# Reading an interface on a hemopexin repeat protein, one variant at a time

Our target is a hemopexin repeat-containing protein from Streptomyces, possibly just one domain of it. Hemopexin repeats typically form the blades of a propeller-shaped fold. The binder is a small three-helix protein.

Target: MRGTVFTSSLDAACAVPGSNTDVYLFKGDQYVRYNTKNEGSGGVRKIADEWPRLASTEFASSLDAGCAVPGSSRDVYLFKGERYVRYTV

Starting binder: SILYEALMQFKEEMAEILNGMSFSYLSGDVDSINEAEDESMKKIMKKIKKVNKKFLQVVVDELFASSQ

Every structure and every outcome here is computed, not measured: when I say binding changes, I mean that a structure prediction model scores that variant's interface differently. Whether any of these designs binds in a test tube is unknown.

## The site

Let me walk you around the starting pose. The binder's first helix lies near target residues T21, V23 and T36, with L7 among them and F10 against A13 and C14. The third helix runs over a largely greasy patch: F55 meets A13 and V23, L56 meets L10, A12 and A13, and I48 rests on F79. At the end of that helix, L63 touches Y34.

Between the second and third helices, a loop pairs with the target backbone, through D31 to R86, N34 to Y84 and A36 to E82. Two salt bridges add charge: binder D31 with target R53, and binder K49 with target D64.

Each variant below is built on the best design so far, which I'll call the template.

## L7I, F23M and K42A

The L7I, F23M, K42A variant's predicted affinity for the target decreases, so the template stays as it is. In the first helix, L7 touches T21, D22, V23 and T36; I7 keeps only V23 and T36. K42, in the third helix, sits lightly beside E82, and A42 loses that touch. Position 23 has no firm target contact either way. My inference is that trimming lysine to alanine removes a positive charge that suits acidic E82, but the three replacements come together, so none can be blamed alone.

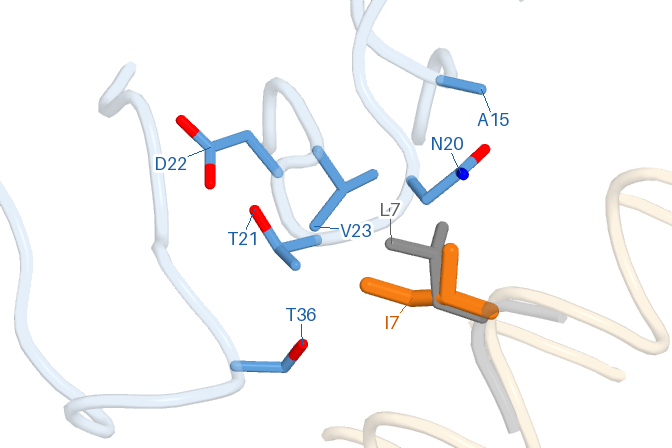
Close-up of L7I with target residues T21, D22, V23 and T36; the old side chain is gray, the new one orange and the target's residues blue. Only one of the repeated predictions is pictured each time, with dashes for its possible hydrogen bonds; a bond that most other predictions lack is treated as absent in the text.

## S1N, N34I and E39K

Let's talk about S1N, N34I and E39K. Together they are predicted to leave binding about where it was, and the template is kept. S1 hydrogen-bonds to the backbone of T36, and N1 does so too, adding K37. In the loop, N34 pairs backbone to backbone with Y84 while its side chain rests on the same tyrosine. I34 does both. That makes sense, I'd infer, because the pairing doesn't use the side chain, and a greasy one can still lie against an aromatic ring. Position 39 has no firm contact before or after.

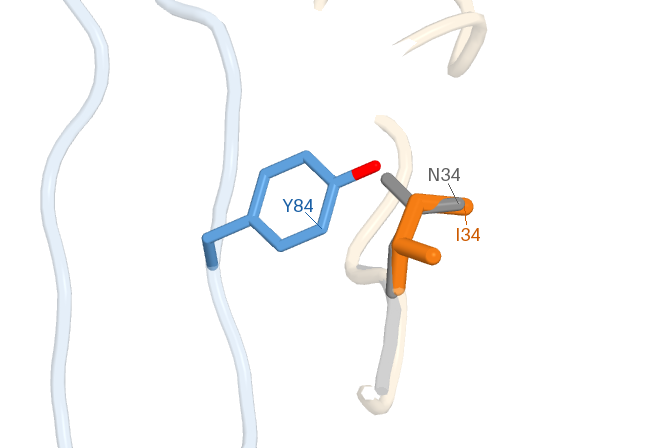
Close-up of N34I beside target residue Y84.

## M14T, G28R and V60T

If I had to sum up M14T, G28R and V60T in a word, it'd be "better", as the model predicts it. All three enter the template. T14, in the first helix, still rests on C67 as M14 does. R28, in the loop, brushes Y77 and R86, where G28 only grazes R86. V60, in the third helix, touches S8 and L10, and T60 gives both up. Nearby, F23 gains V69, I48 gains C67 and K49 gains A65. The replaced positions themselves don't explain the improvement, and we can't divide the credit.

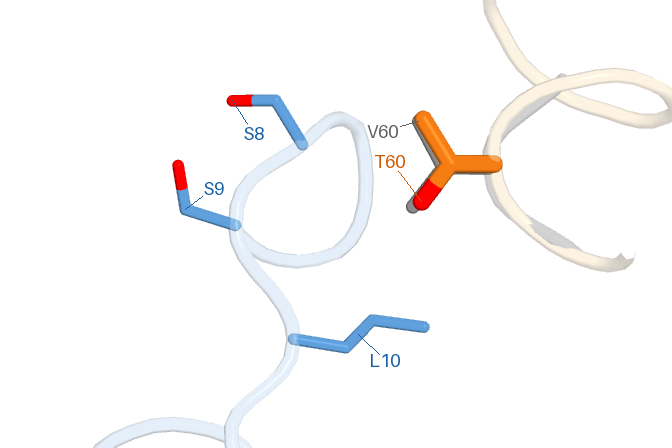
Close-up of V60T with target residues S8, S9 and L10.

## R28D, I48K and F55Q

With the template as the baseline, R28D, I48K and F55Q together lower predicted affinity by a wide margin, and the template stands. In the third helix, I48 rests on C67 and F79. K48 gives up both and hydrogen-bonds to the backbone of G66 instead. F55 covers A13 and V23, while Q55 reaches neither. D28 still grazes Y77 and R86. The likely trouble is polar and charged groups replacing greasy ones on a greasy patch, though the variant doesn't separate positions 48 and 55.

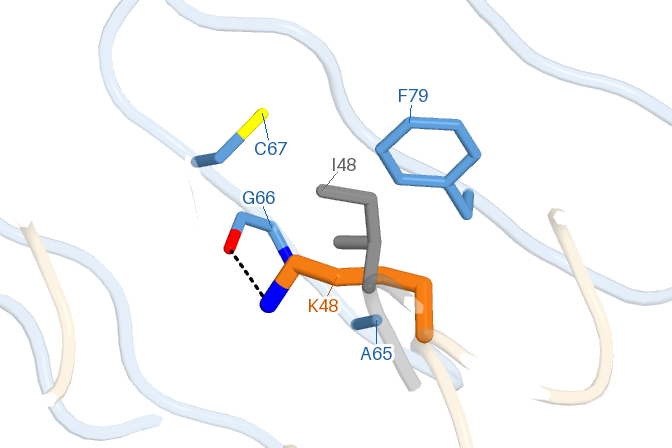
Close-up of I48K with target residues A65, G66, C67 and F79.

## I33Q and E35K

Within the binder, the I33Q and E35K changes decrease its predicted affinity for the target, and they are not carried forward. Both sit in the loop. I33 touches T57, F59 and R83, and Q33 holds none of them. E35 forms a salt bridge with R83; K35 puts a second positive charge close to that arginine. Like charges repel, which plausibly hurts, but the lost isoleucine contacts may matter as much. S27, in the second helix, also loses its backbone hydrogen bonds to Y77 and Y84.

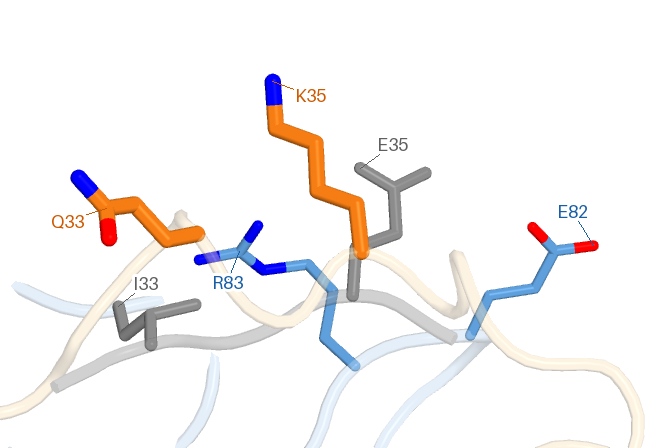
Close-up of I33Q and E35K with target residues E82 and R83, the old binder laid onto the new pose.

## N19L, N34L and F64W

The N19L, N34L, F64W variant's affinity for the target is predicted to be maintained, and the template doesn't change. At the end of the first helix, L19 rests on P70 just as N19 does. L34 keeps the backbone pairing with Y84 and the side-chain contact too. Near the end of the third helix, F64 touches T7 and S8, while W64 only grazes T7. The main contacts at 19 and 34 survive, which fits a flat result.

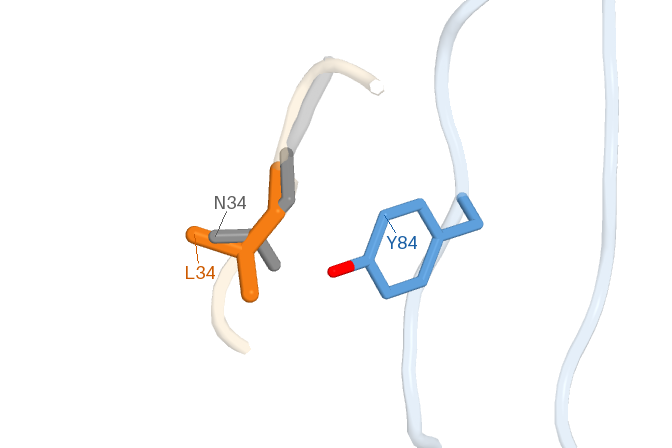
Close-up of N34L beside target residue Y84.

## A15Q and V30P

Let's talk about A15Q and V30P. The pair is predicted to help binding to the target, and both replacements join the template. A15, in the first helix, just grazes P70; Q15 rests on it properly, presumably because the longer side chain reaches further. In the loop, V30 lies against R86, and P30 makes a lighter touch. Elsewhere L18 gains C67 and Y77, and M21 gains Y77, while L26 loses Y77 and Y84. Which replacement matters more is open.

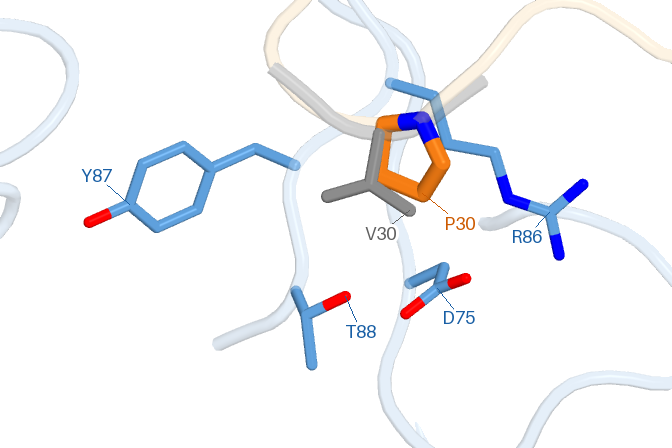
Close-up of V30P with target residues D75, R86, Y87 and T88.

## Q15E and M41A

If I had to sum up Q15E and M41A in a word, it'd be "worse", again as a prediction. The template keeps Q15 and M41. E15 still rests on P70, so that contact doesn't separate the two residues. In the third helix, M41 lies against Y84, and A41 no longer touches it, probably because alanine is too short. L18 also loses C67 and M21 loses Y77, although L26 regains Y77 and Y84.

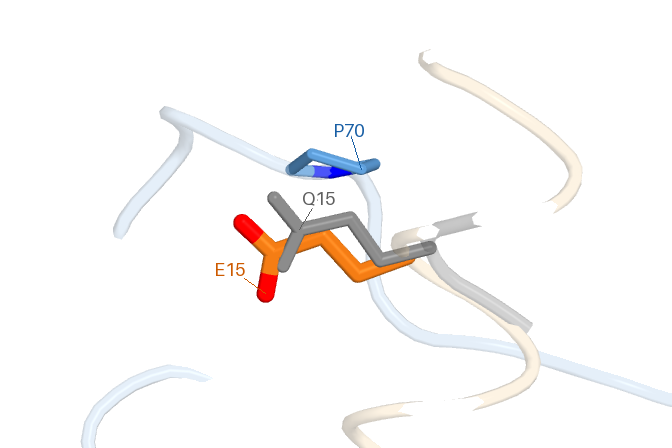
Close-up of Q15E beside target residue P70.

## L7R and R28A

With the template as the baseline, L7R and R28A lower predicted affinity steeply, so neither is adopted. Here's a puzzle. R7 hydrogen-bonds to the backbone of S19, N20 and D22 and still lies along T21, V23 and T36, losing only A15 from leucine's contacts. A28 grazes Y84 and R86, much as R28 grazes Y84. K11 does lose its hydrogen bond to the backbone of S19. The contacts don't explain so large a drop; one possible reason is the cost of burying arginine's charge where leucine sat.

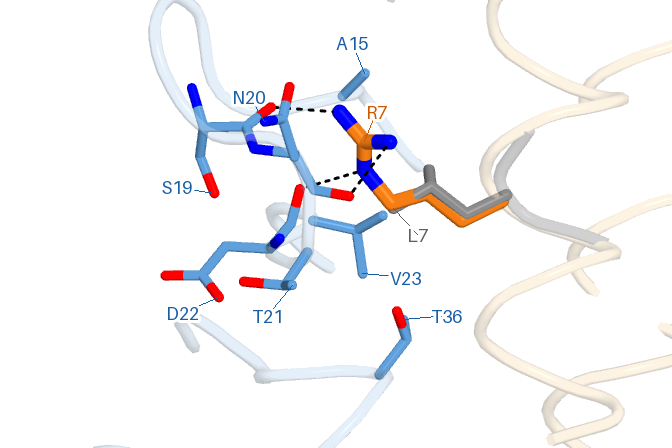
Close-up of L7R with target residues S19, N20, T21, D22, V23 and T36.

## T14N, N34F and I48E

Within the binder, the T14N, N34F and I48E changes decrease its predicted affinity for the target by a large amount. The template carries on without them. N14 still sits on C67. F34 rests on Y84, but the backbone pairing there is gone. E48 touches F79 and C67, yet it brings a negative charge to a spot where isoleucine is greasy, which I'd guess is unfavorable. The variant can't tell us whether position 34 or 48 costs more.

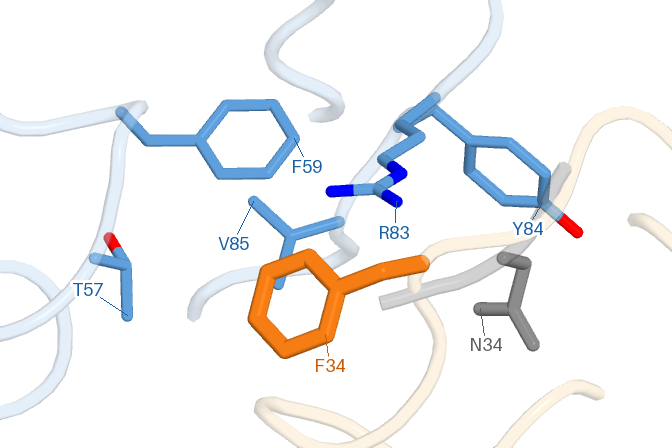
Close-up of N34F with target residues T57, F59, R83, Y84 and V85.

## L3V, L26T and L63F

The L3V, L26T, L63F variant's predicted affinity for the target increases, and all three replacements enter the template. L63, near the end of the third helix, touches only Y34. F63 keeps Y34 and adds M1, T7 and L25, as you might expect from a larger, aromatic side chain. V3, in the first helix, keeps T36 but drops Y34. T26, in the second helix, brushes Y77 and R86 as lightly as L26 does. Position 63 shows the clearest contact gain, but that isn't proof that it earns the credit alone.

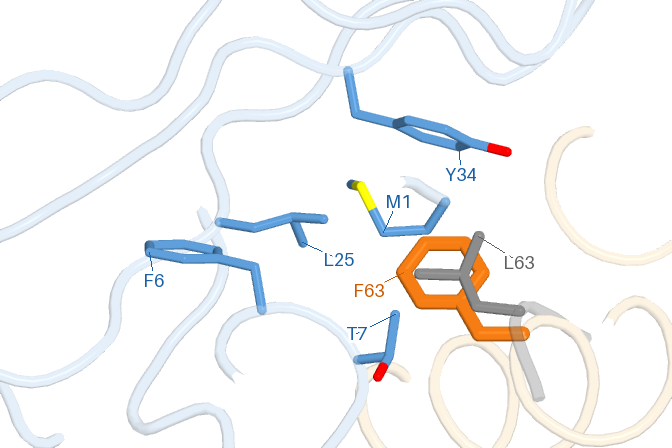
Close-up of L63F with target residues M1, F6, T7, L25 and Y34.

## D31W and F55K

Let's talk about D31W and F55K. They are predicted to hurt binding badly, and the template is left alone. In the loop, W31 keeps the backbone pairing with R86, still touches R53 and adds Y87 and T88. What it can't do is form aspartate's salt bridge with R53, because it has no charge. In the third helix, K55 loses F55's contacts with A13 and V23. Either loss could contribute.

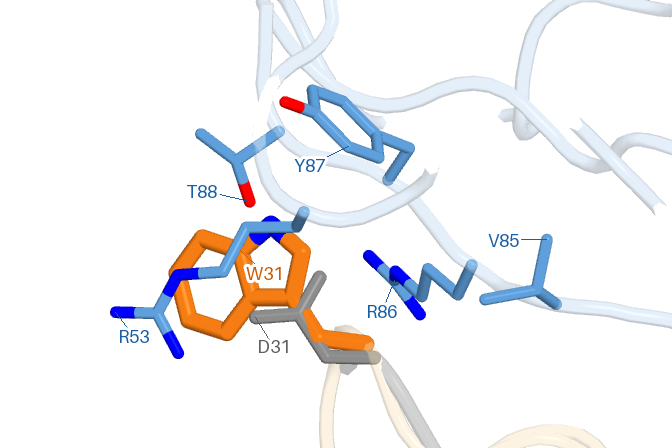
Close-up of D31W with target residues R53, V85, R86, Y87 and T88.

## R28I, I33F and F55L

If I had to sum up R28I, I33F and F55L in a word, it'd be "worse", and the predicted drop is large. The template keeps its own residues. I28 settles on Y77 and Y84 and gains a backbone hydrogen bond to R86. F33 keeps T57 and F59, adds L54 and V85, and gives up R83. L55 holds A13 but no longer reaches V23, plausibly because leucine is smaller than phenylalanine. Away from the replacements, F10 loses A13, L18 loses C67 and M21 loses Y77.

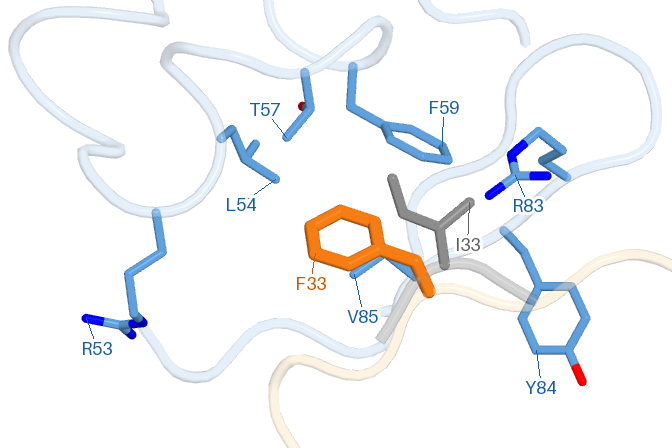
Close-up of I33F with target residues L54, T57, F59, R83 and V85.

## T26L, N34K and F63L

With the template as the baseline, T26L, N34K and F63L lower predicted affinity heavily, and the template holds. Two of these restore starting residues. L26 gains firm contact with Y77 and Y84. K34 keeps both the backbone pairing and the side-chain contact with Y84. L63, though, retains only Y34 and loses M1, T7 and L25, consistent with its smaller size. That is a plausible contributor, not an isolated cause.

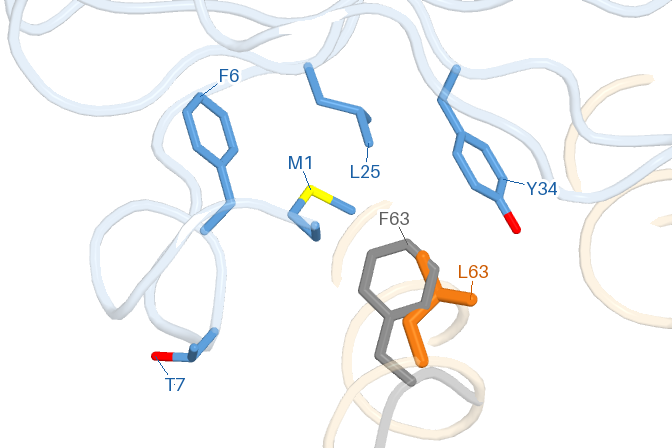
Close-up of F63L with target residues M1, T7, L25 and Y34.

## Y25R, L56I and F63M

Within the binder, the Y25R, L56I and F63M changes decrease its predicted affinity for the target, again by a lot, and none is kept. Y25, in the second helix, makes a backbone hydrogen bond to Y84 and lies against it; R25 does neither. In the third helix, I56 keeps L10 and A12 but loses A13, and M63 only grazes F6 and L25. Losing an aromatic side chain at both 25 and 63 may be part of the story. With three weakened positions, the blame stays shared.

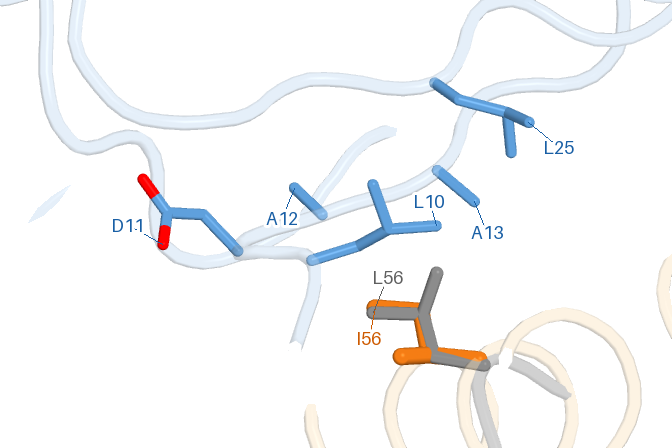
Close-up of L56I with target residues L10, A12 and A13.

## K11Y, D31N and E35D

The K11Y, D31N, E35D variant's predicted affinity for the target decreases strongly, and the template is unchanged. K11, in the first helix, touches A15 and hydrogen-bonds to the backbone of S19; Y11 moves to A68 and loses both. In the loop, N31 keeps R53 and the backbone pairing with R86, but being neutral it can't keep the salt bridge. D35 preserves its salt bridge with R83, with less side-chain contact. The charge lost at 31 is a reasonable suspect, alongside K11's contacts.

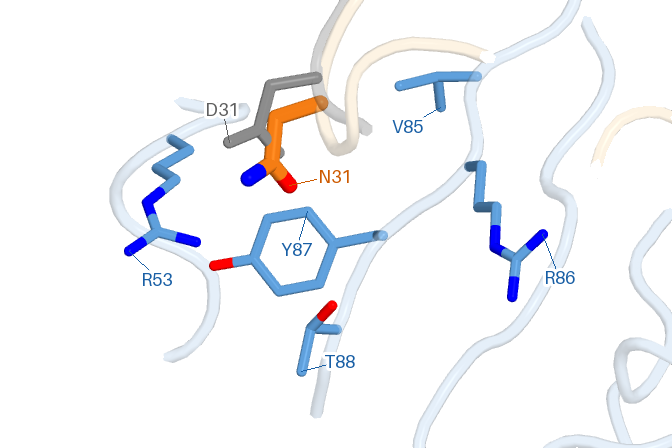
Close-up of D31N with target residues R53, R86, Y87 and T88.

## F10I, N34K and F63K

Let's talk about F10I, N34K and F63K. Together they are predicted to hurt binding severely, so the template stays put. F10, in the first helix, covers A13 and C14, and I10 reaches neither. K34 again keeps its pairing and contact with Y84. K63 trades F63's touches on M1, L25 and Y34 for a faint one on T7. A charged lysine is a poor match for those greasy and aromatic neighbors, I'd infer, while the loss at position 10 remains a second candidate.

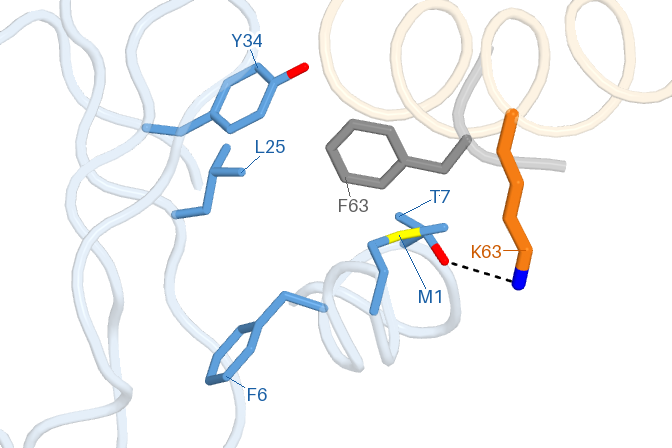
Close-up of F63K with target residues M1, T7, L25 and Y34.

## L7R, P30W and N52L

If I had to sum up L7R, P30W and N52L in a word, it'd be "worse", with a large predicted loss. The template goes on as before. R7 again hydrogen-bonds to the backbone of S19, N20 and D22, and K11 again loses S19. W30 rests on R86. In the third helix, N52 hydrogen-bonds to the backbone of A13 and G66. L52 touches A12, A13 and A65 but, lacking a polar side chain, can't make those bonds. That loss probably matters, but it isn't isolated here.

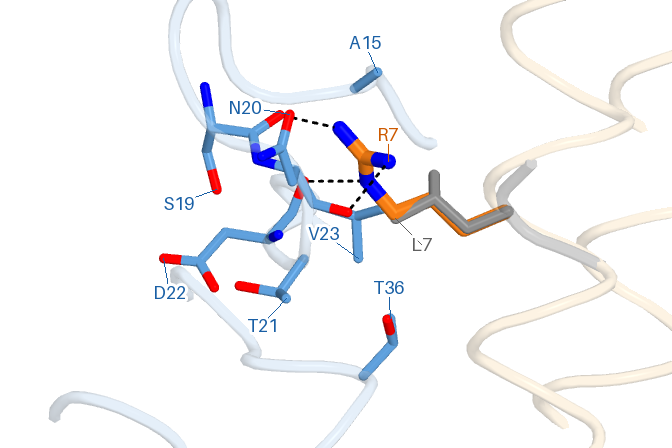
Close-up of L7R, in the variant with P30W and N52L, with target residues S19, N20, T21, D22, V23 and T36.

## P30Q and N34W

With the template as the baseline, P30Q and N34W lower predicted affinity by a wide margin, and the template is retained. Q30 gains a hydrogen bond to T88, and W34 keeps both the backbone pairing and the contact with Y84. So the replaced positions don't explain the result. Elsewhere L18 loses C67, M21 loses Y77 and Y25 loses its backbone hydrogen bond to Y84, but why that happens isn't clear.

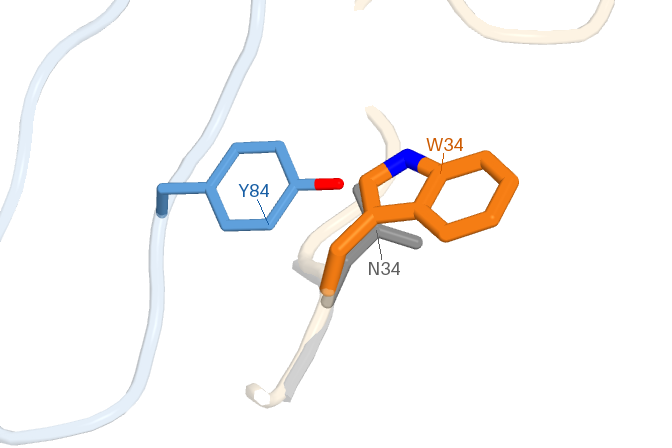
Close-up of N34W beside target residue Y84.

## The best design

The overall best is the L3V, L26T, L63F variant, which also carries M14T, G28R, V60T, A15Q and V30P. Its predicted affinity is far better than the starting design's, and its modelled interface is confident.

Final binder: SIVYEALMQFKEETQEILNGMSFSYTSRDPDSINEAEDESMKKIMKKIKKVNKKFLQVVTDEFFASSQ

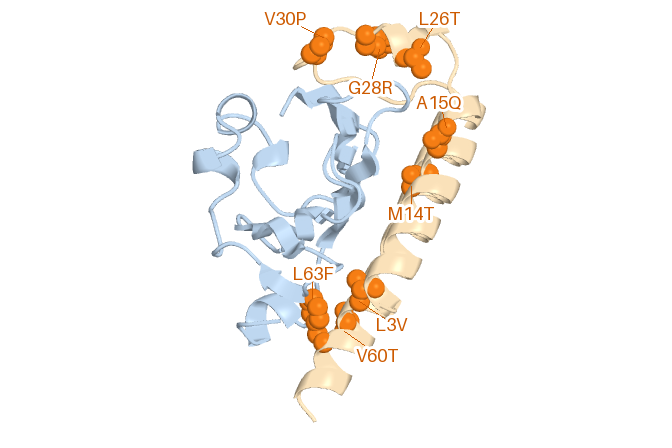
The whole final complex, target pale blue and binder pale orange, with the side chains that differ from the start as orange spheres.

## What this target wants from a binder

The predictions favor a greasy face on the third helix. Phenylalanine at 55 covers A13 and V23, and every variant that replaces it, with glutamine, lysine or leucine, falls far behind. Isoleucine at 48 suits F79; lysine and glutamate there both appear in large losses. Phenylalanine at 63 reaches M1, T7, L25 and Y34, and leucine, methionine and lysine all reach less. These replacements always come with others, so treat each as a strong hint.

On the first helix, leucine at 7 looks preferable to isoleucine or arginine, even though arginine makes more hydrogen bonds. More contacts don't guarantee a better prediction. Phenylalanine at 10 also looks worth keeping, on the evidence of one combined variant.

In the loop, the predictions favor a negative charge at 31 facing R53 and another at 35 facing R83, with isoleucine at 33 between them. Avoid a positive charge at 35. Position 34 is subtler: isoleucine and leucine appear in variants that hold steady, while phenylalanine, lysine and tryptophan appear only in losing combinations. Only phenylalanine loses the backbone pairing with Y84.

Finally, keep asparagine at 52 for its hydrogen bonds to the target backbone and lysine at 49 for its salt bridge with D64, though 49 is never varied. The gains that came in groups, at 14, 28 and 60, at 15 and 30, and at 3, 26 and 63, are best read as groups until each replacement is examined alone.